# Changing a minibinder against an archaeal cytidyltransferase-like protein

The target was a cytidyltransferase-like domain-containing protein from Archaea.

Target sequence: MTIPATIEGRVGTIARFKPLHMGAQLMLETICSQAGEVIIGIGSSNKYDVRNPFTAEETEEMIRRALSGYDNYSVVHVPDFAHLGPEYQDGQAWRKNVLRLFGELDYFIVENGYVKKLLEEDYKIARPSSLIPKESQIMVSGTMVRVEMAKNGDWKSLVSKEVADYLTEPGKAGSYENLVDRFRKEFGLETLASMATEGIYARDAETEYRRTLV

Starting minibinder: MITEKEFLKFVEDGYPLYERLAEKGEFEFDIEFPADIPIAIAFATLKVADENKLSKKETKEFAKKVFKKAQKLYDEGGDFSEIEKVVLEVKK

All structures and binding outcomes described here were computed predictions, not measurements.

## Trial 1: I39L

Binding-wise, the I39L variant was predicted to be impaired. Ile39, in the binder's second helix, had nestled against the target's Met139, Val140, Ser141 and Met144. Leucine kept only Met144, the binder shifted, and its Arg20 lost a salt bridge to target Glu148. The two side chains are equal in size but branch at different carbons, so shape probably mattered here as well as hydrophobicity. The starting design remained the incumbent, the best design so far.

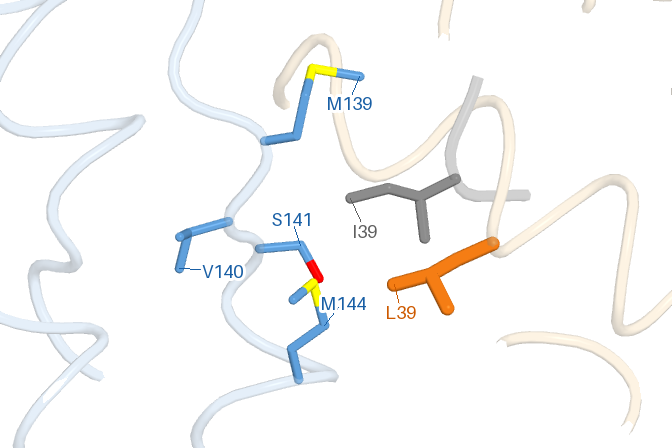
I39L, with the old side chain in gray, the new one in orange, and target Met139, Val140, Ser141 and Met144 in blue. In every panel, a dashed line is a polar contact in that particular model; the text goes by what most predictions agree on, which may be fewer bonds.

## Trial 2: L17I, I37E and D79E

Relative to the incumbent, the variant with L17I, I37E and D79E was expected to bind far worse. In the binder's first helix, residue 17 traded target Met144 for Val147. Ile37 had rested on target Glu111, whereas glutamate there found no stable partner, perhaps because like charges repel. Binder position 79 made no lasting contact either way. The binder shifted, no single change could be blamed, and the set was dropped.

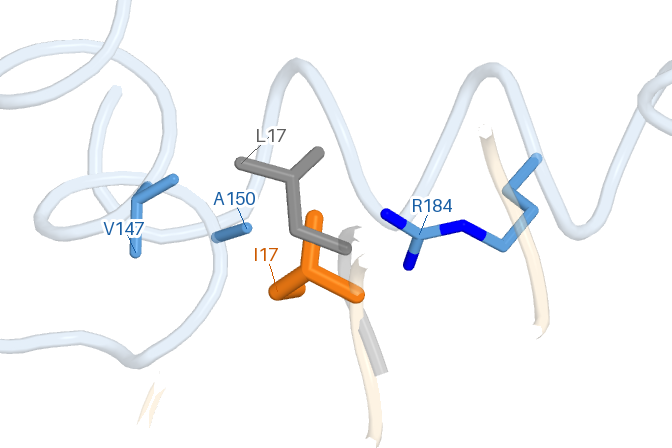
L17I near target Val147, Ala150 and Arg184, with the old binder superimposed on the new pose.

## Trial 3: M1V, R20N and D75G

With M1V, R20N and D75G in place, the modelled binder fell far short of the incumbent. It could not be placed reliably, leaving only the old contacts as clues. Binder Arg20 had paired with target Glu148 and leaned on Lys151, while the binder's Met1 only grazed the target and its Asp75 had no stable partner. Short, neutral asparagine cannot form that salt bridge, but the cost of this was not isolated, and glycine may also have loosened the third helix. None was kept.

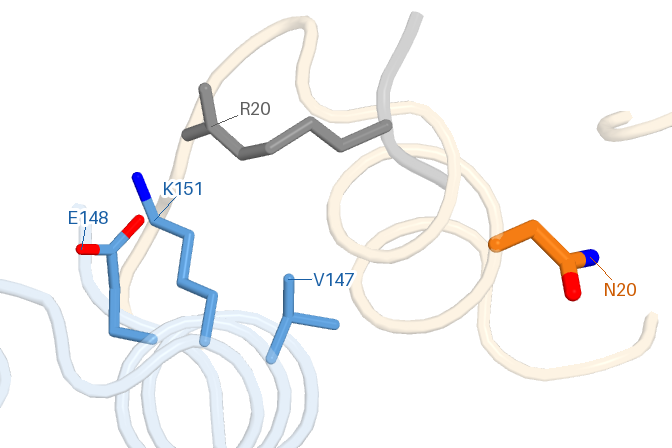
R20N overlaid on the earlier pose, beside target Val147, Glu148 and Lys151.

## Trial 4: P34E

Predicted binding was severely impaired by P34E. Pro34, in the binder loop before the second helix, had sat against target Pro128 and Ser129. Glutamate gained a hydrogen bond to the Ser129 backbone but brought its charge close to target Glu111. The binder moved, and its Phe10 lost target Met139 and Met144. Repulsion and the loss of proline's rigidity were both plausible causes. Proline stayed.

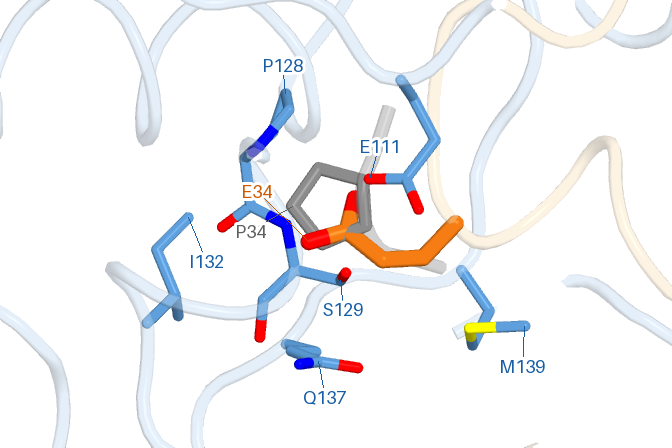
P34E among target Glu111, Pro128, Ser129, Gln137 and Met139.

## Trial 5: I31D

Compared with the incumbent, I31D was predicted to bind worse. In the same binder loop, Ile31 had touched target Glu111 and hydrogen-bonded through its backbone to Asn112. Aspartate engaged Asn112 more fully but left Glu111 as the pose shifted. Extra hydrogen bonding apparently did not make up for replacing a nonpolar contact with an acid near another acid, and the change was discarded.

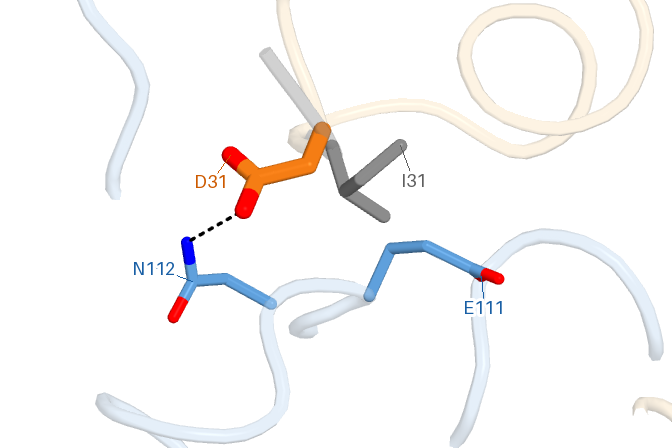
I31D beside target Glu111 and Asn112.

## Trial 6: I39A

With I39A in place, the binder was predicted to underperform the incumbent by a wide margin. Alanine's methyl group held none of isoleucine's contacts with target Met139, Val140, Ser141 and Met144. The binder shifted, and its Phe10, Leu17 and Arg20 also lost contacts. Alongside the milder loss with leucine, this suggested that the site needed enough bulk in a particular shape. Ile39 was retained.

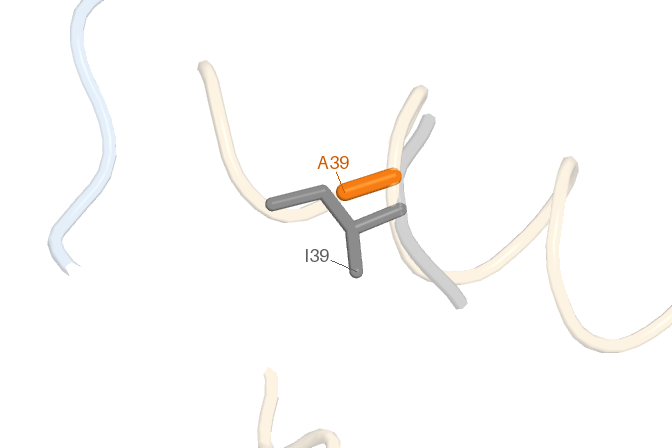
I39A, with the old binder superimposed on the new pose and no target residue near enough to draw.

## Trial 7: D30E

In terms of computed binding, the D30E variant was greatly impaired. Asp30, in the binder loop, had formed salt bridges with target Arg16 and Arg51. Glutamate merely brushed target Arg16 and Asn112, and the binder adopted a different pose. Since the charge was unchanged, the extra methylene group probably spoiled the pairing geometry. Aspartate stayed.

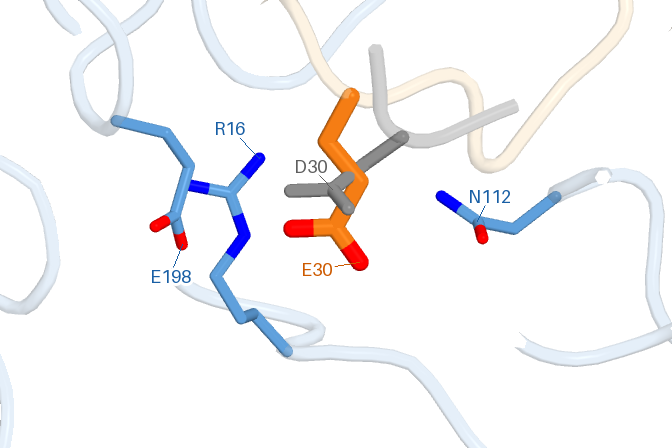
D30E near target Arg16, Asn112 and Glu198, with the old binder overlaid on the new pose.

## Trial 8: E32L, F33I and G78I

Against the incumbent, the combination of E32L, F33I and G78I was expected to bind far worse. No trustworthy arrangement of the complex emerged. Binder Phe33 had occupied a pocket lined by target Ala15, Phe17, His21, Ala24 and Met27, and its neighbour Glu32 had hydrogen-bonded to the backbone of target Arg16. Binder Gly78 had no lasting contact. Losing the aromatic ring was a plausible cause, though never tested alone. The set was rejected.

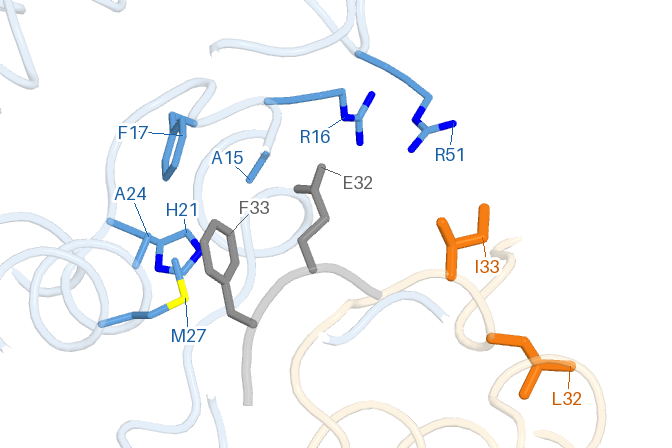
F33I and E32L overlaid on the earlier pose, among target Ala15, Arg16, Phe17, His21, Ala24 and Met27.

## Trial 9: F10M, E28K and P34L

Carrying F10M, E28K and P34L, the binder trailed far behind the incumbent in the prediction. Its position on the target was uncertain. The changes removed the aromatic ring that had met target Met139 and Met144, and the proline that had met Pro128 and Ser129. They also put a positive charge where binder Glu28 had skimmed target Arg51. Any of these could have contributed, and none went forward.

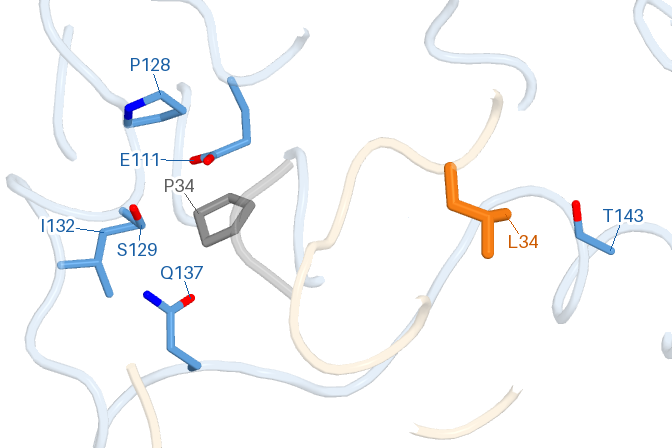
P34L overlaid on the earlier pose, near target Glu111, Pro128, Ser129 and Gln137.

## Trial 10: L21K, A35L and G77A

Binding-wise, the variant with L21K, A35L and G77A was predicted to be heavily impaired. It yielded no dependable pose. Binder Leu21 had lain against target Val147 and binder Ala35 against Met139, while Gly77 had only glanced off target Arg127. Lysine may have suited the nonpolar valine poorly, or leucine may have crowded a space sized for alanine. The incumbent stood.

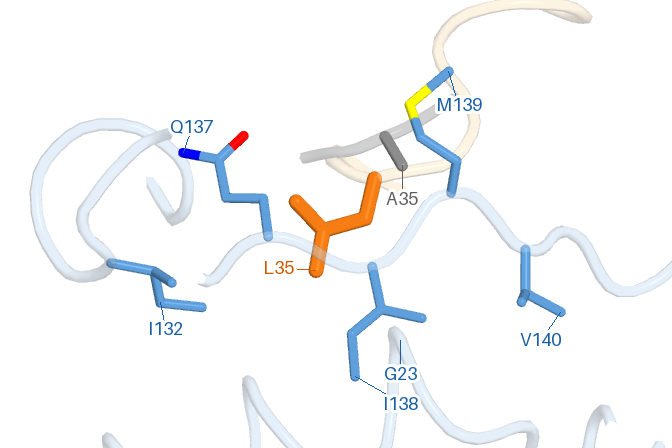
A35L among target Gln137, Ile138, Met139 and Val140.

## Trial 11: P34E, I37E and I39L

Relative to the incumbent, P34E, I37E and I39L together were computed to bind far worse. The binder could not be positioned with confidence. P34E and I39L had each been unfavorable alone, and I37E added another acid where isoleucine had touched target Glu111. Accumulated negative charge may have compounded a poorer fit at binder position 39. All were dropped.

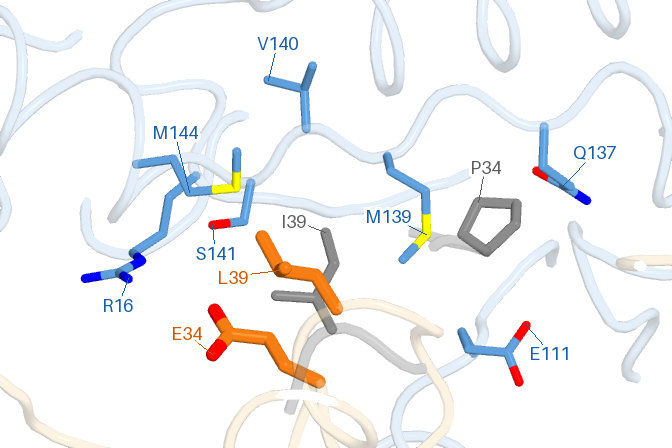
P34E and I39L overlaid on the earlier pose, near target Glu111, Gln137, Met139 and Met144.

## Trial 12: T3K, I39W and D75L

With T3K, I39W and D75L in place, the binder was expected to underperform the incumbent badly. Its Lys3 lost threonine's contact with target Glu135, and its residue 75 still had no stable partner. Trp39 made no lasting contact in the shifted complex. Tryptophan may have been too large where alanine had been too small, although the accompanying changes blurred that inference. The set was discarded.

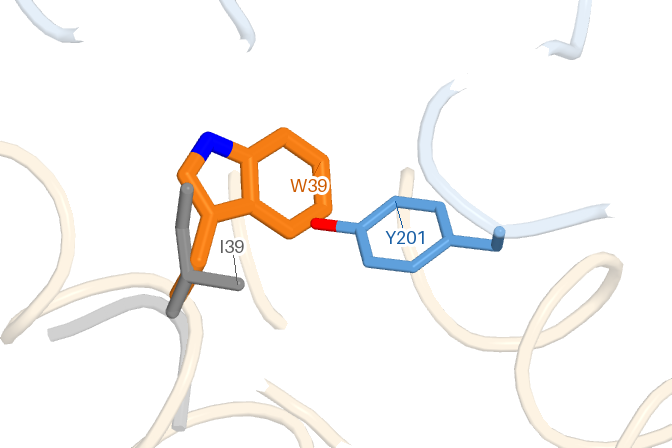
I39W near target Tyr201, with the old binder superimposed on the new pose.

## Trial 13: M1I, E32T and D36I

Modelled binding was sharply impaired by M1I, E32T and D36I. No reliable placement was found. The binder's Met1 and Asp36 had been only marginally in contact, whereas its Glu32 had lain along target Ala15 and Arg16. Threonine may have been too short to reach the Arg16 backbone, but its effect could not be separated from the others. The incumbent was unchanged.

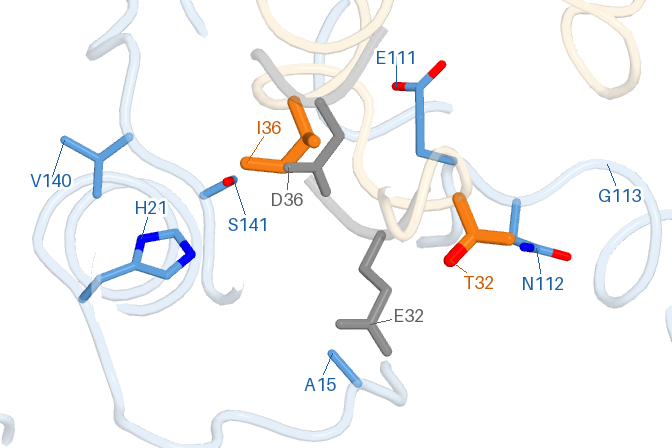
E32T and D36I overlaid on the earlier pose, near target Ala15, His21, Val140 and Ser141.

## Trial 14: I2E, E32Q and D75I

Compared with the incumbent, the variant bearing I2E, E32Q and D75I was predicted to bind far worse. Binder residue 2 moved from target Met139 to Lys134, and binder Phe10 lost Met144. Gln32 preserved the hydrogen bond to the target's Arg16 backbone, while the backbone of Ile75 gained one to target Arg127. Poorer coverage of the methionines may have mattered, but these modest differences did not explain so large a drop. Nothing was kept.

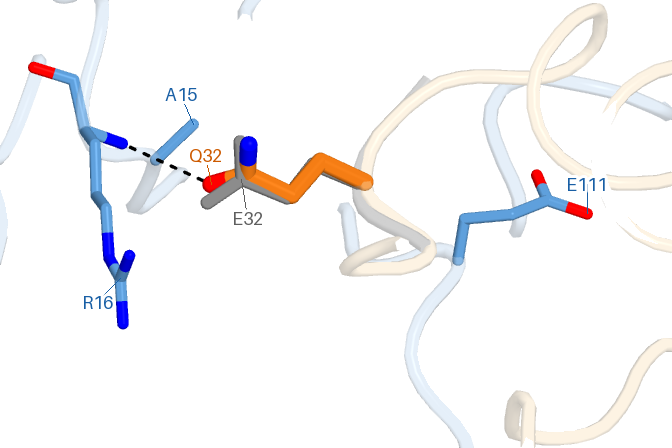
E32Q beside target Ala15, Arg16 and Glu111.

## Trial 15: F10D, I39T and D79Y

With F10D, I39T and D79Y installed, the modelled binder lagged far behind the incumbent. Its Phe10 and Ile39 had both covered target Met139 and Met144, and their more polar replacements left that patch. The binder shifted, and its new Tyr79 touched target Gly113. Lost hydrophobic packing was the likeliest explanation, and the set was rejected.

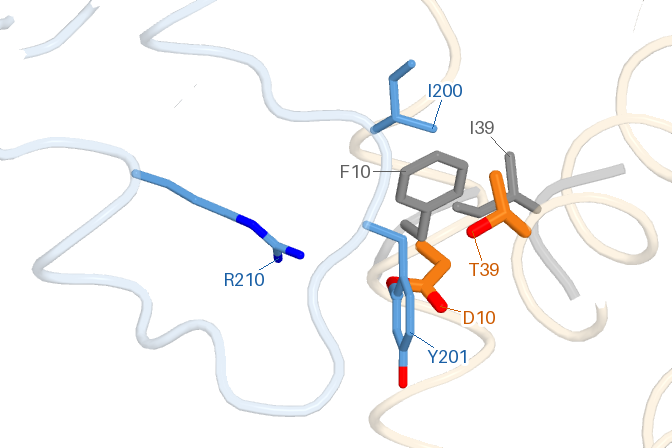
I39T and F10D with target Ile200, Tyr201 and Arg210, the old binder overlaid on the new pose.

## Trial 16: K24M

Binding-wise, the K24M variant was predicted to be improved. Lys24, in the binder's first helix, had made no lasting contact. Methionine settled against target Val147, Ala150, Lys151 and Leu189. A flexible, uncharged side chain probably suited this largely nonpolar surface, and it avoided a second positive charge near Lys151. K24M was carried forward in the new incumbent.

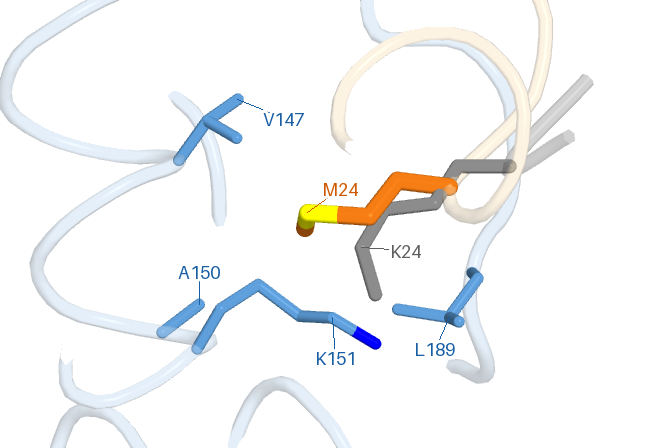
K24M with target Val147, Ala150, Lys151 and Leu189.

## Trial 17: L17R, R20S and I37F

Relative to the new incumbent, the variant adding L17R, R20S and I37F was expected to bind better. Binder Leu17 had touched target Met144 and Glu148. Arginine instead formed salt bridges with Glu148 and Asp154, hydrogen-bonded to the Asp154 backbone and lay against Leu158, its long, positive side chain apparently suiting this acidic part of the target.

Binder Ser20 gave up the old salt bridge but hydrogen-bonded to target Glu148 and Lys151, so the charge pairing had effectively moved one helical turn. Binder Phe37 lost the contact with target Glu111. All three changes entered the incumbent, their separate contributions unresolved by this trial.

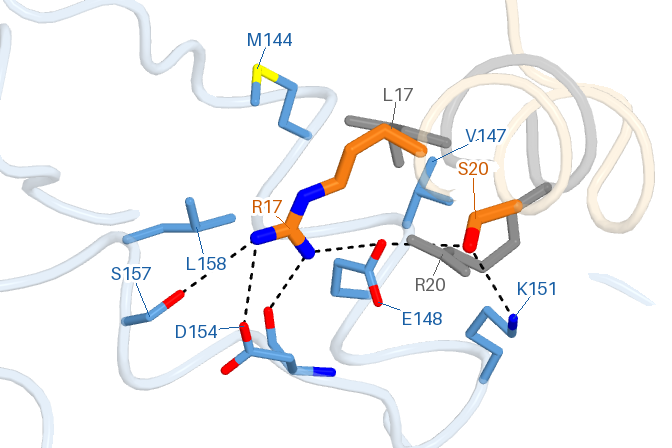
L17R and R20S with target Met144, Glu148, Lys151, Asp154 and Leu158.

## Trial 18: R17L

With R17L in place, the binder was predicted to underperform the incumbent. Leucine returned to target Met144, and the salt bridges to Glu148 and Asp154 vanished. Binder Ser20 also lost its hydrogen bond to Glu148, and binder Thr3 its contact with Glu135. This reversal isolated Arg17 as beneficial alongside Ser20 and Phe37, without showing whether either of those helped. Arginine was retained.

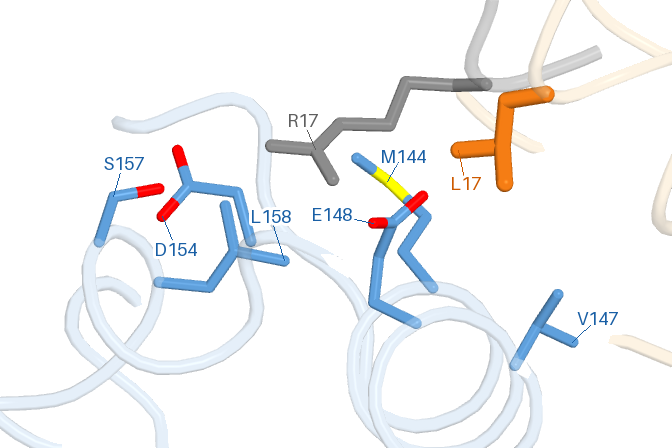
R17L with target Met144, Glu148, Asp154 and Leu158.

## The best design and what the target wants

The best design came from trial 17, carried L17R, R20S, K24M and I37F, and was predicted to bind far better than the start.

Final sequence: MITEKEFLKFVEDGYPRYESLAEMGEFEFDIEFPADFPIAIAFATLKVADENKLSKKETKEFAKKVFKKAQKLYDEGGDFSEIEKVVLEVKK

Its interface was modelled with confidence. Of its earlier partners, binder Met24 retained only Val147, while the binder's Glu23 and Glu26 formed salt bridges with target Lys151 and Arg51, respectively.

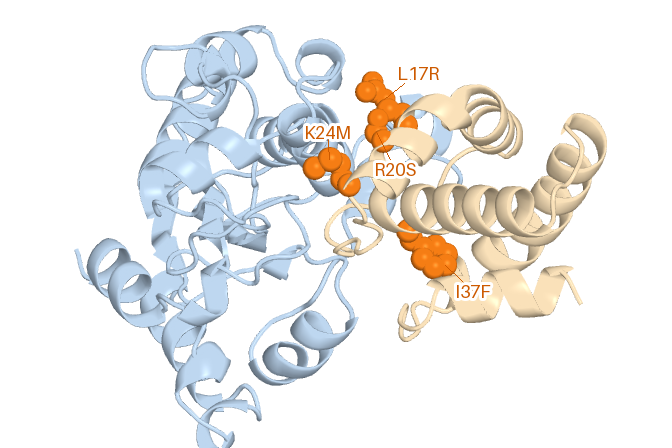
The final complex, with the target pale blue, the binder pale orange and the side chains changed by L17R, R20S, K24M and I37F as orange spheres.

The predictions favored hydrophobic cover for target Met139 and Met144, supplied by binder Phe10 and Ile39, with isoleucine preferred to leucine or alanine. In the binder loop, they favored short, acidic Asp30 by target Arg16, nonpolar Ile31, and Pro34 against target Pro128 and Ser129. The binder's hydrogen-bonding Glu32 and aromatic Phe33 also looked worth preserving, although they, like Phe10, were changed only in combinations. Along the first helix, the predictions favored methionine at 24 against target Val147 and arginine at 17 reaching target Glu148 and Asp154. They argued against acids at binder positions 31 and 34 near target Glu111, a longer acid at 30, and reshaping the side chain at 39.